Interviewer: The target is the DUF3558 domain-containing protein from Actinokineospora spheciospongiae: MASLDPCEMLTDAQKRTLGVTGEPKPNETTSSKYCQWQVDDNPAVPDGYALGVLVFPESGIDQVNAVGEKTPVTVGSRRAIQSVRAGGSVCAISIEVTATSRVDVQASGDDAPELCTAALDAAKVVEPELP

The starting nanobody, numbered sequentially along its chain, is: QVQLQESGGGLVQAGGSLRLSCAAAGRITSDYSMGWFRQAPGKEREFVGTMVPIFDMTYYADSVKGRFIISRDNAKNTVYLQMNSLKPEDTAVYYCAATKRVDNYDGEADYWGQGTQVTVSS

This is the structural model for those sequences.
Amino acid sequence: MASLDPCEMLTDAQKRTLGVTGEPKPNETTSSKYCQWQVDDNPAVPDGYALGVLVFPESGIDQVNAVGEKTPVTVGSRRAIQSVRAGGSVCAISIEVTATSRVDVQASGDDAPELCTAALDAAKVVEPELP
Amino acid sequence: QVQLQESGGGLVQAGGSLRLSCAAAGRITSDYSMGWFRQAPGKEREFVGTMVPIFDMTYYADSVKGRFIISRDNAKNTVYLQMNSLKPEDTAVYYCAATKRVDNYDGEADYWGQGTQVTVSS
Repeated sequence: MASLDPCEMLTDAQKRTLGVTGEPKPNETTSSKYCQWQVDDNPAVPDGYALGVLVFPESGIDQVNAVGEKTPVTVGSRRAIQSVRAGGSVCAISIEVTATSRVDVQASGDDAPELCTAALDAAKVVEPELP
Repeated sequence: QVQLQESGGGLVQAGGSLRLSCAAAGRITSDYSMGWFRQAPGKEREFVGTMVPIFDMTYYADSVKGRFIISRDNAKNTVYLQMNSLKPEDTAVYYCAATKRVDNYDGEADYWGQGTQVTVSS
């Protein structure tokens, strides 16, 4: 978990499939690492959105903090939670890695329904790269 | 342990602006979300807005959206509330709040400042 680099989790082919057009923007806090890309080439979201991959080595999916409804989903064989955040401008898929760790894949933009589809599609690409 | 100290409150005429500051001290880290609440006389404390560490995202109550802006200065461990287009209804004691959660989308608070009075005259 702590050795995962979110900016290295997508191949160039996977980035093309997801419609990624921008350079990776890494950042981190004491407890998390994350990376963000602009996506402009996904026809399902023509206005574009920001794709984020966030690694939480010490926070599992049962610790997801969202005001709105949380929807259990499955990504590959893993438990995950879909949540709409920030008043509808963010949709996140939180993928279980262990009981105490997770990876979030999120889409940020203007329209939550399309964002959730985009985030789930990206989560399915990210999931095989998880330990 | 985290200590929060607000400053910048005062009296301002309607339509004016005011900037509140909240200096954080103690064992504060980049994992902390920081935000603002307010309490008007005879009312319950209400959420104003928060800034979470994840991509520096901000969330505001509908009553202040578009008028109030939260920002931070990481070098000073300080969060600000820029209040514009103030109305008499914004009169309240404003509290800085913090919690150690990078995904604090609900505006949770574990630590509180002492509050600073903002009075907007008509």

Designer: All structures and binding outcomes here are computational predictions, and none has been measured.

Interviewer: Would changing the binder's Ser30 to Tyr and Tyr105 to Trp make predicted binding better or worse?

Designer: Ser30 touches target Thr29 and hydrogen-bonds to Thr30, while Tyr105 rests against target Arg85. The mutant is predicted to bind worse, so the starting design remains the incumbent. No reliable pose emerges, and either larger side chain might crowd its site.

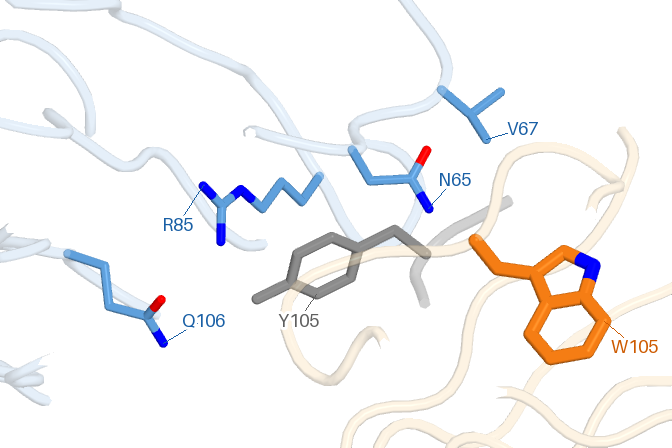
Tyr105 to Trp near target Arg85 and Gln106, with the old side chain gray, the new one orange and target residues blue. Throughout, dashed lines are the polar contacts of just the one model drawn; a bond that most other predictions lack is treated as absent in the text.

Interviewer: If we change Ser33 to Asn and Ala109 to Met, is the binder expected to hold on any differently?

Designer: Neither original residue has a steady target contact. The predicted hold is far better, and this becomes the incumbent. The new residues make no steady contact either, but binder Phe47 now meets target Ala86, and binder Ile54 trades target Leu54 for Asn27. Binder Pro53 and Phe55 lose contacts with target Tyr34 and Gln36, respectively. The loops may settle differently, though neither change can be credited alone.

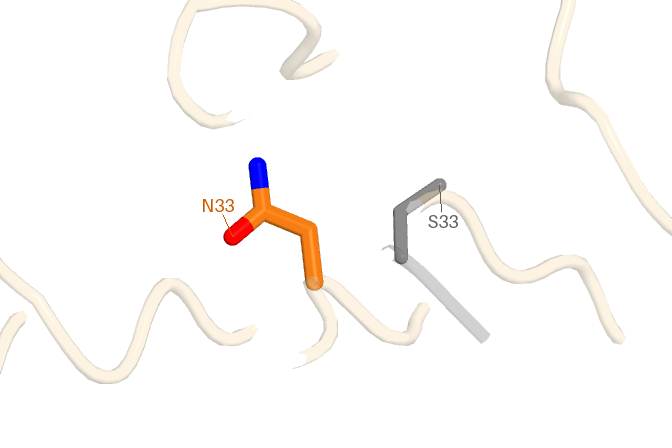
Ser33 to Asn, with no target residue close enough to draw.

Interviewer: Would Pro53 to Trp with Asp106 to Leu make predicted binding weaker or stronger?

Designer: Pro53 grazes target Asn27, and Asp106 hydrogen-bonds to the target backbone at Ala86 and Gly87. Far weaker, the prediction says. The mutant has no convincing placement. Leucine's side chain cannot make those bonds, and replacing proline could reshape CDR2.

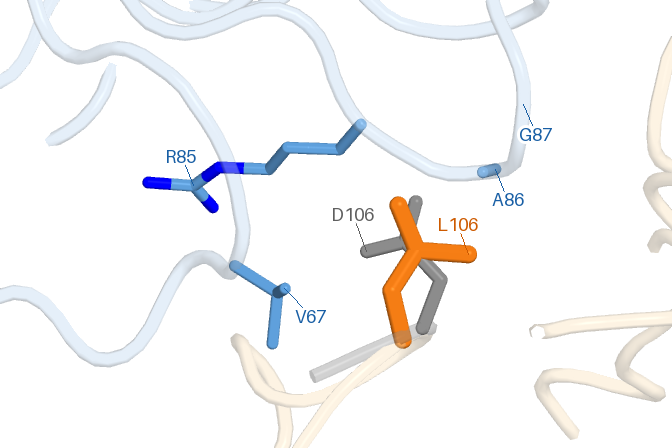
Asp106 to Leu beside target Arg85, Ala86 and Gly87.

Interviewer: How would Val102 to Tyr and Asp103 to Thr change the interaction?

Designer: Both CDR3 residues lie against target Phe56. Asp103 also bonds to the backbone of target Asn65 and forms a salt bridge with target Arg102, despite the target's acidic Asp104 nearby. The pair is expected to weaken binding greatly. The pose is uncertain, but threonine lacks the bridging charge, and tyrosine may overfill valine's space.

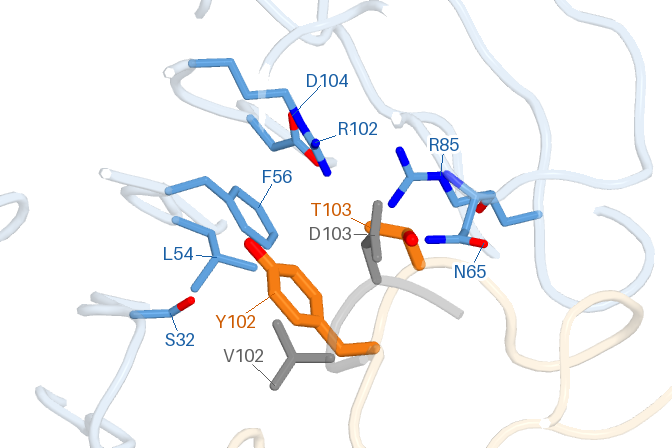
Val102 to Tyr and Asp103 to Thr, laid onto the incumbent's pose near target Phe56 and Arg102.

Interviewer: Does Arg101 to Gly with Gly107 to Pro damage modelled binding?

Designer: Arg101 leans on target Asn65, and Gly107 just brushes target Val67. Predicted binding suffers badly, with no dependable pose. Glycine loosens a backbone and proline restricts it, so CDR3 may lose its shape.

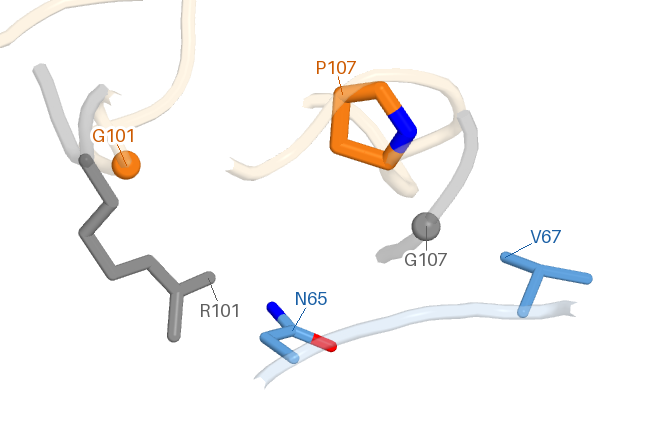
Arg101 to Gly and Gly107 to Pro near target Asn65 and Val67.

Interviewer: Would Ile54 to Thr with Asp106 to Phe be predicted to bind better or worse than the incumbent?

Designer: Ile54 nestles among target Asn27, Glu28, Thr29 and Tyr34, while Asp106 bonds to the target's Ala86 loop. Far worse, by prediction. The new contacts are unclear. Threonine offers less nonpolar surface and phenylalanine's ring has no hydrogen-bonding group, so either could contribute.

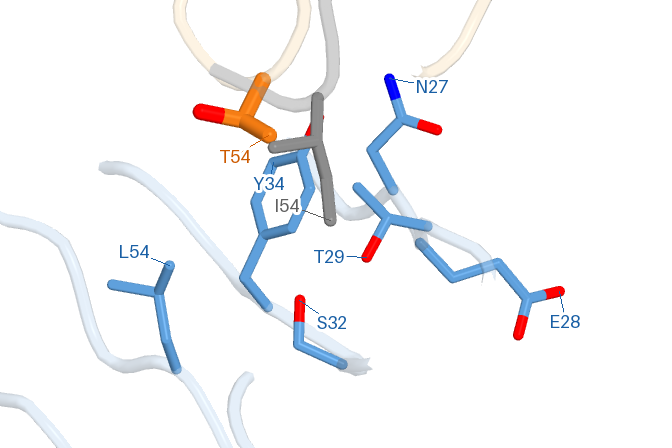
Ile54 to Thr among target Asn27, Glu28, Thr29 and Tyr34.

Interviewer: With Asp103 to Ser and Tyr105 to Lys, is the expected hold any different?

Designer: Asp103 pairs with target Arg102. Tyr105 contacts target Arg85, Ala86 and Val90 and hydrogen-bonds to Gln106. The modelled hold is much poorer, and no clear pose results. Removing an acid and adding a positive charge probably suits this arginine-bearing surface badly.

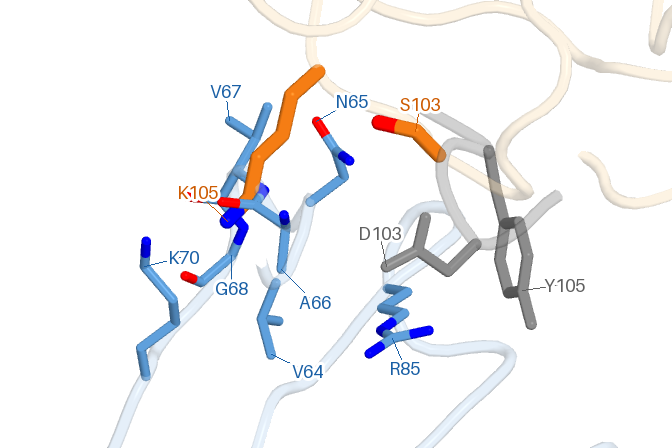
Asp103 to Ser and Tyr105 to Lys, overlaid on the incumbent's pose near target Asn65, Val67 and Arg85.

Interviewer: Would Arg101 to Asn with Asp106 to Glu give weaker or stronger computed binding?

Designer: Arg101 touches target Asn65, and Asp106 bonds to target Ala86 and Gly87. Much weaker is the prediction. Yet glutamate keeps those bonds, and asparagine adds one to the backbone of target Asn65, so local contacts don't explain it. Elsewhere, binder Phe47 leaves target Ala86 and binder Ile54 returns from target Asn27 to Leu54, perhaps undoing the earlier rearrangement.

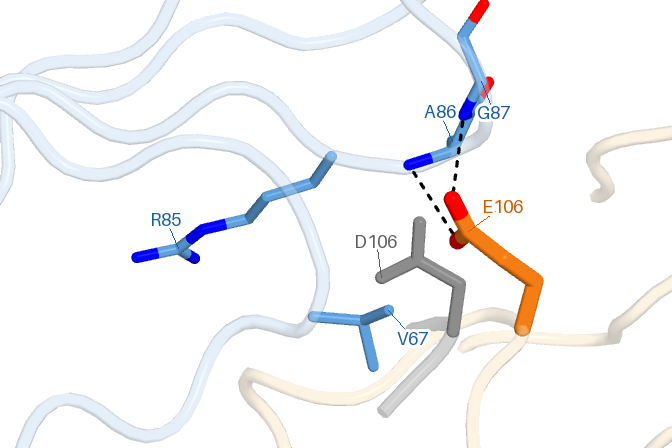
Asp106 to Glu beside target Arg85, Ala86 and Gly87.

Interviewer: What would Arg101 to Lys and Asp103 to Leu do to the interaction?

Designer: Both original residues touch target Asn65, and Asp103 bridges to target Arg102. The computed interaction weakens sharply, leaving no trustworthy pose. Lysine preserves its position's charge, so I suspect the lost aspartate, though the changes aren't separated.

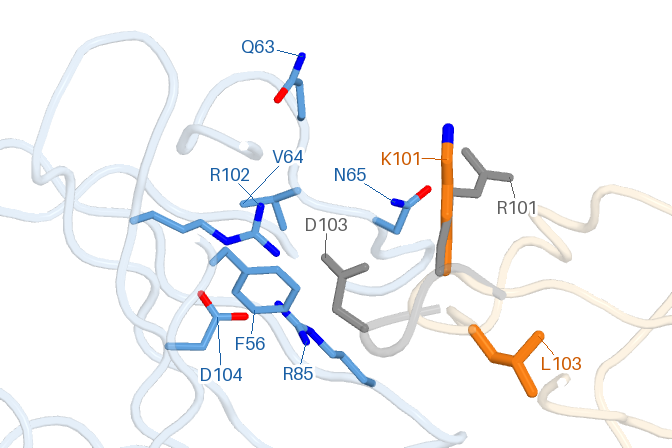
Arg101 to Lys and Asp103 to Leu, placed on the incumbent's pose near target Phe56, Asn65 and Arg102.

Interviewer: Assess whether Tyr105 to Thr with Gly107 to Met harms predicted binding.

Designer: Tyr105 spans target Arg85, Ala86, Val90 and Gln106, while Gly107 skims target Val67. Predicted binding falls a long way. Without a settled pose, I can only infer that threonine is too short to replace the ring, or that methionine strains the loop.

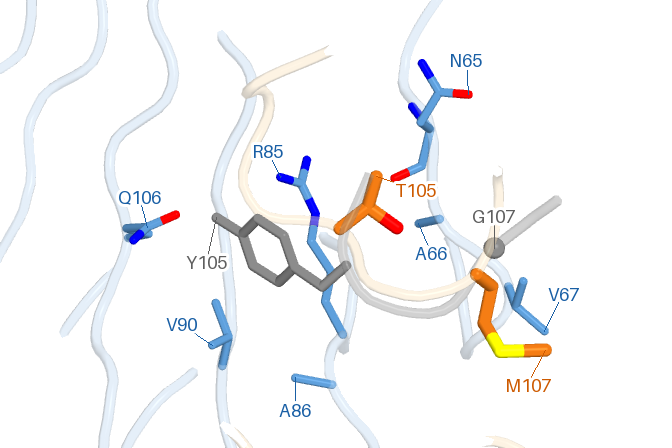
Tyr105 to Thr and Gly107 to Met, laid onto the incumbent's pose near target Val67, Arg85 and Gln106.

Interviewer: Would Arg101 to Ser with Asp103 to Phe fare better or worse?

Designer: Arg101 and Asp103 both meet target Asn65, and the aspartate also reaches target Phe56 and Arg102. The mutant is predicted to bind far worse, and its placement is unresolved. A bulky, uncharged ring probably cannot stand in for the salt bridge.

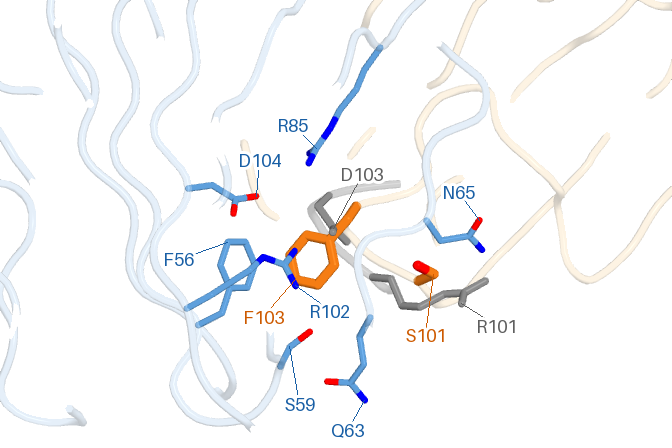
Arg101 to Ser and Asp103 to Phe near target Phe56, Asn65 and Arg102.

Interviewer: If we change Tyr59 to Phe and Asp106 to Tyr, does the modelled hold differ?

Designer: Tyr59 sits against target Ala86 and Val90 and hydrogen-bonds to Ser108. Asp106 bonds to the target's Ala86 loop. Predicted binding is about the same, so the incumbent stays. Phe59 loses target Ser108 but keeps the nonpolar contacts. Tyr106 lies against target Val67, Arg85 and Ala86 and bonds to the backbone of Val84. That may offset the losses, which include binder Lys65's bond to target Ser89.

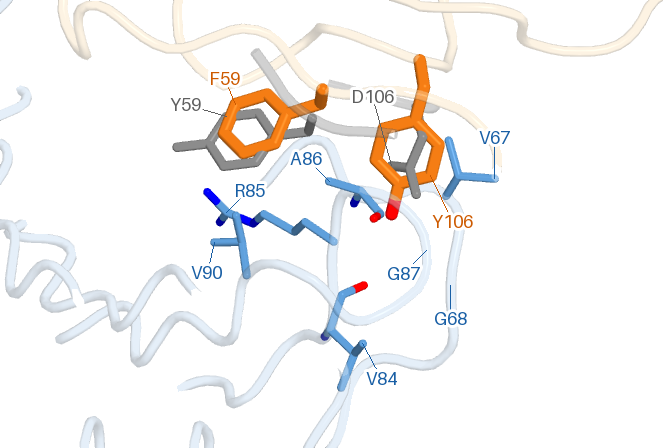
Tyr59 to Phe and Asp106 to Tyr near target Val67, Val84, Ala86 and Val90.

Interviewer: Would Tyr59 to Phe with Asn104 to Leu leave predicted binding weaker or stronger?

Designer: Tyr59 contacts target Ala86, Val90 and Ser108, and Asn104 rests on target Asn65. Predicted binding is far stronger, and both changes join the incumbent. Phe59 again keeps target Ala86 and Val90, and Leu104 stays on target Asn65. Hydrogen bonds to target Ser108, Gln106 and Gly87 disappear, as does binder Phe47's contact, so the contacts don't explain the gain. Leucine may be easier to bury than asparagine, but its effect isn't isolated.

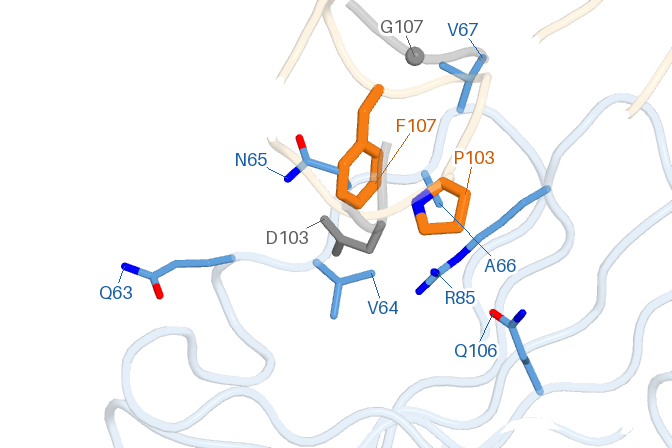
Asp103 to Pro and Gly107 to Phe, laid onto the earlier design's pose near target Asn65, Val67 and Arg85.

Interviewer: Compared with the preceding incumbent, which still has Tyr59 and Asn104, what would Asp103 to Pro and Gly107 to Phe do?

Designer: There, Asp103 bridges to target Arg102 and Gly107 lightly touches target Val67. Predicted binding is far weaker, with no credible pose. Proline removes the charge, and both changes could distort CDR3. The design with Phe59 and Leu104 is the one carried forward.

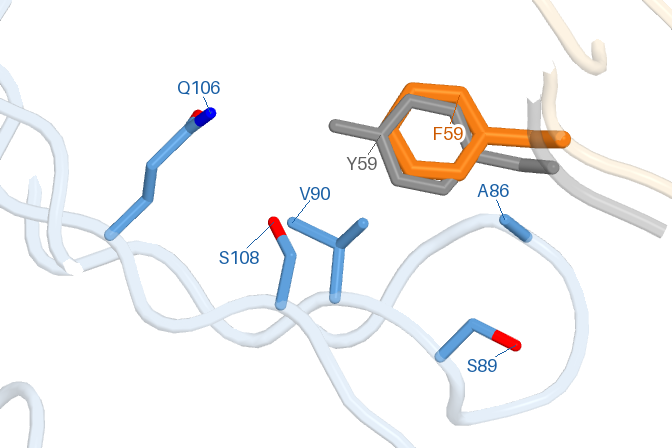
Tyr59 to Phe near target Ala86, Val90 and Ser108.

Interviewer: How would Thr99 to Ser and Arg101 to Glu change that design's interaction?

Designer: Thr99 has no lasting target contact, and Arg101 now hydrogen-bonds to target Asn65. The computed interaction strengthens, making this mutant the incumbent. Ser99 likewise has no lasting contact, Glu101 keeps the bond, and binder Phe47 regains target Ala86. A more negative loop may suit the target's arginines, though serine could also contribute.

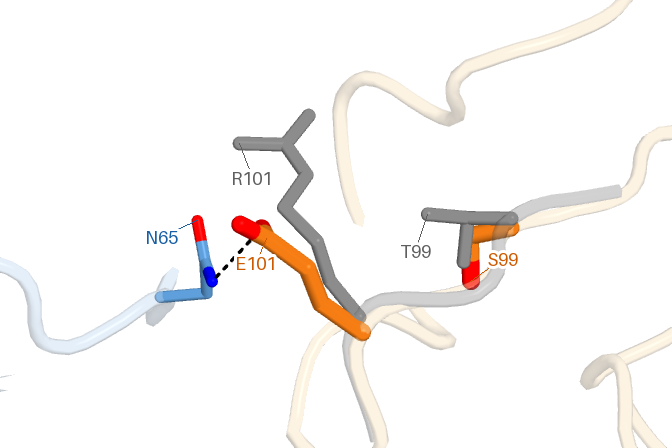
Thr99 to Ser and Arg101 to Glu, with target Asn65.

Interviewer: Does Val102 to Phe with Asp106 to Trp damage predicted binding?

Designer: Val102 tucks among target Thr29, Ser32, Leu54 and Phe56. Asp106 touches target Arg85 and bonds to the backbone of Ala86. Predicted binding suffers greatly, and no firm pose appears. Phenylalanine may be too large for valine's niche, and tryptophan may also fit poorly.

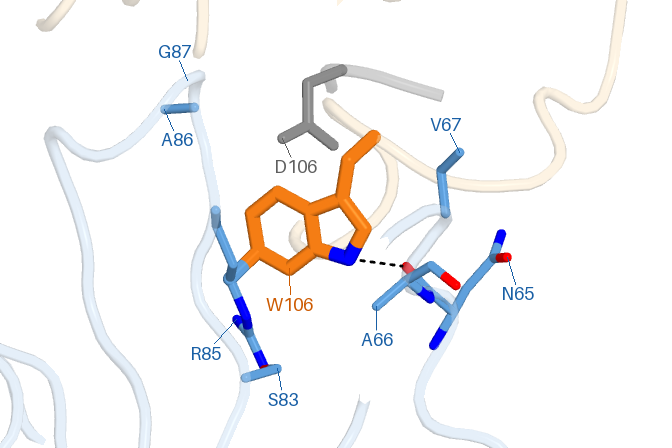
Asp106 to Trp near target Val67, Arg85 and Ala86.

Interviewer: Would Val102 to Ile with Leu104 to Asn fare better or worse?

Designer: Val102 fills that same niche, and Leu104 lies on target Asn65. Modelled binding is far worse. Ile102 keeps target Leu54 and Phe56 but loses Thr29 and Ser32. Asn104 still meets target Asn65, although binder Glu101 loses its bond there. Either a poorer fit at 102 or restored polarity at 104 could be responsible.

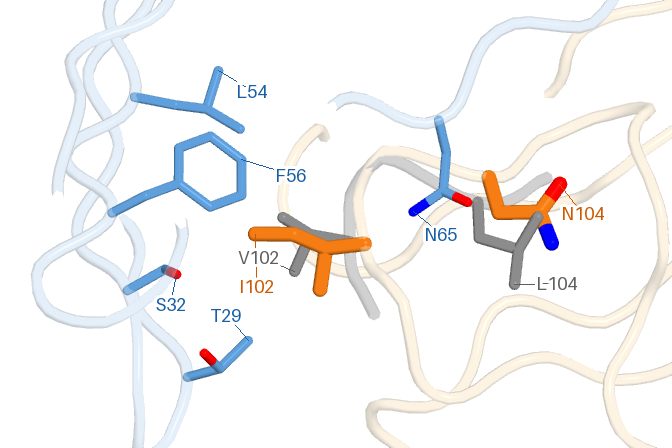
Val102 to Ile and Leu104 to Asn near target Leu54, Phe56 and Asn65.

Interviewer: With Ile54 to Tyr and Asp106 to Glu, is the expected hold any different?

Designer: Ile54 sits among target Asn27, Glu28, Thr29 and Tyr34, and Asp106 against target Arg85 and Ala86. The predicted hold is much poorer, and the pose is doubtful. Tyrosine may crowd its site, or glutamate may be too long.

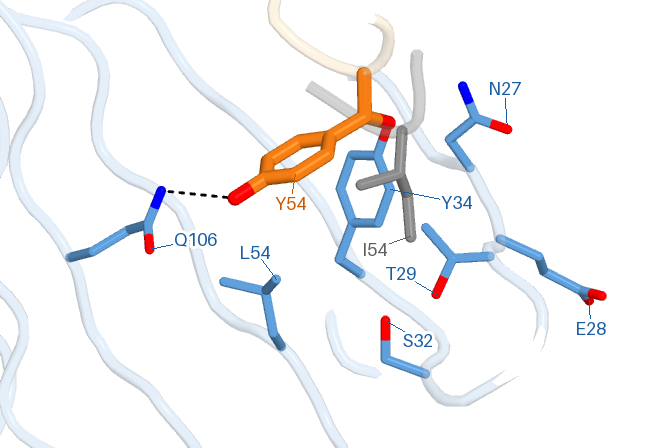
Ile54 to Tyr among target Asn27, Glu28, Thr29 and Tyr34.

Interviewer: Which design comes out best overall?

Designer: The one carrying Ser33 to Asn, Tyr59 to Phe, Thr99 to Ser, Arg101 to Glu, Asn104 to Leu and Ala109 to Met. It is predicted to bind far better than the start, with a confidently modelled interface. Its sequence is: QVQLQESGGGLVQAGGSLRLSCAAAGRITSDYNMGWFRQAPGKEREFVGTMVPIFDMTFYADSVKGRFIISRDNAKNTVYLQMNSLKPEDTAVYYCAASKEVDLYDGEMDYWGQGTQVTVSS

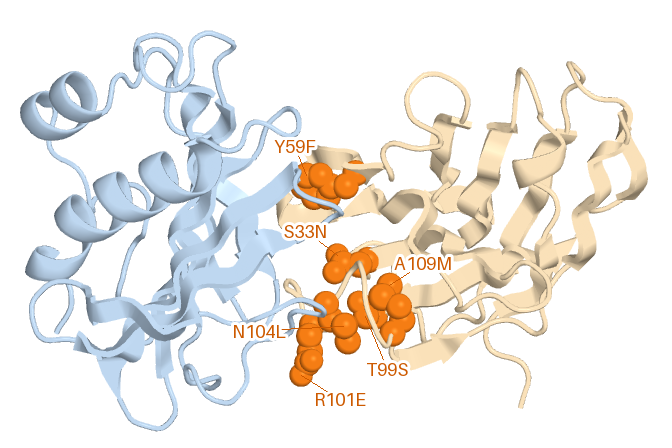
The final complex, target pale blue and binder pale orange, with side chains that differ from the start as orange spheres.

Interviewer: What does this target want from a binder?

Designer: In CDR3, the predictions favor compact Val102 against target Leu54 and Phe56, acidic Asp103 facing target Arg102, and Glu101 with nonpolar Leu104 at target Asn65. Aromatic Tyr105 covers target Arg85, and Asp106 hydrogen-bonds to the neighbouring backbone, although tyrosine is tolerated there alongside Phe59. In CDR2, they favor nonpolar Ile54 and Phe55 around target Tyr34, and Phe59 on target Ala86 and Val90. Binder Asn33 and Met109 help as a pair, apparently indirectly.

The predictions disfavor mutants that remove the acid at 103, enlarge 102, or replace Ile54, Tyr105 or Gly107. Because the changes come in pairs, each preference at a single position remains an inference.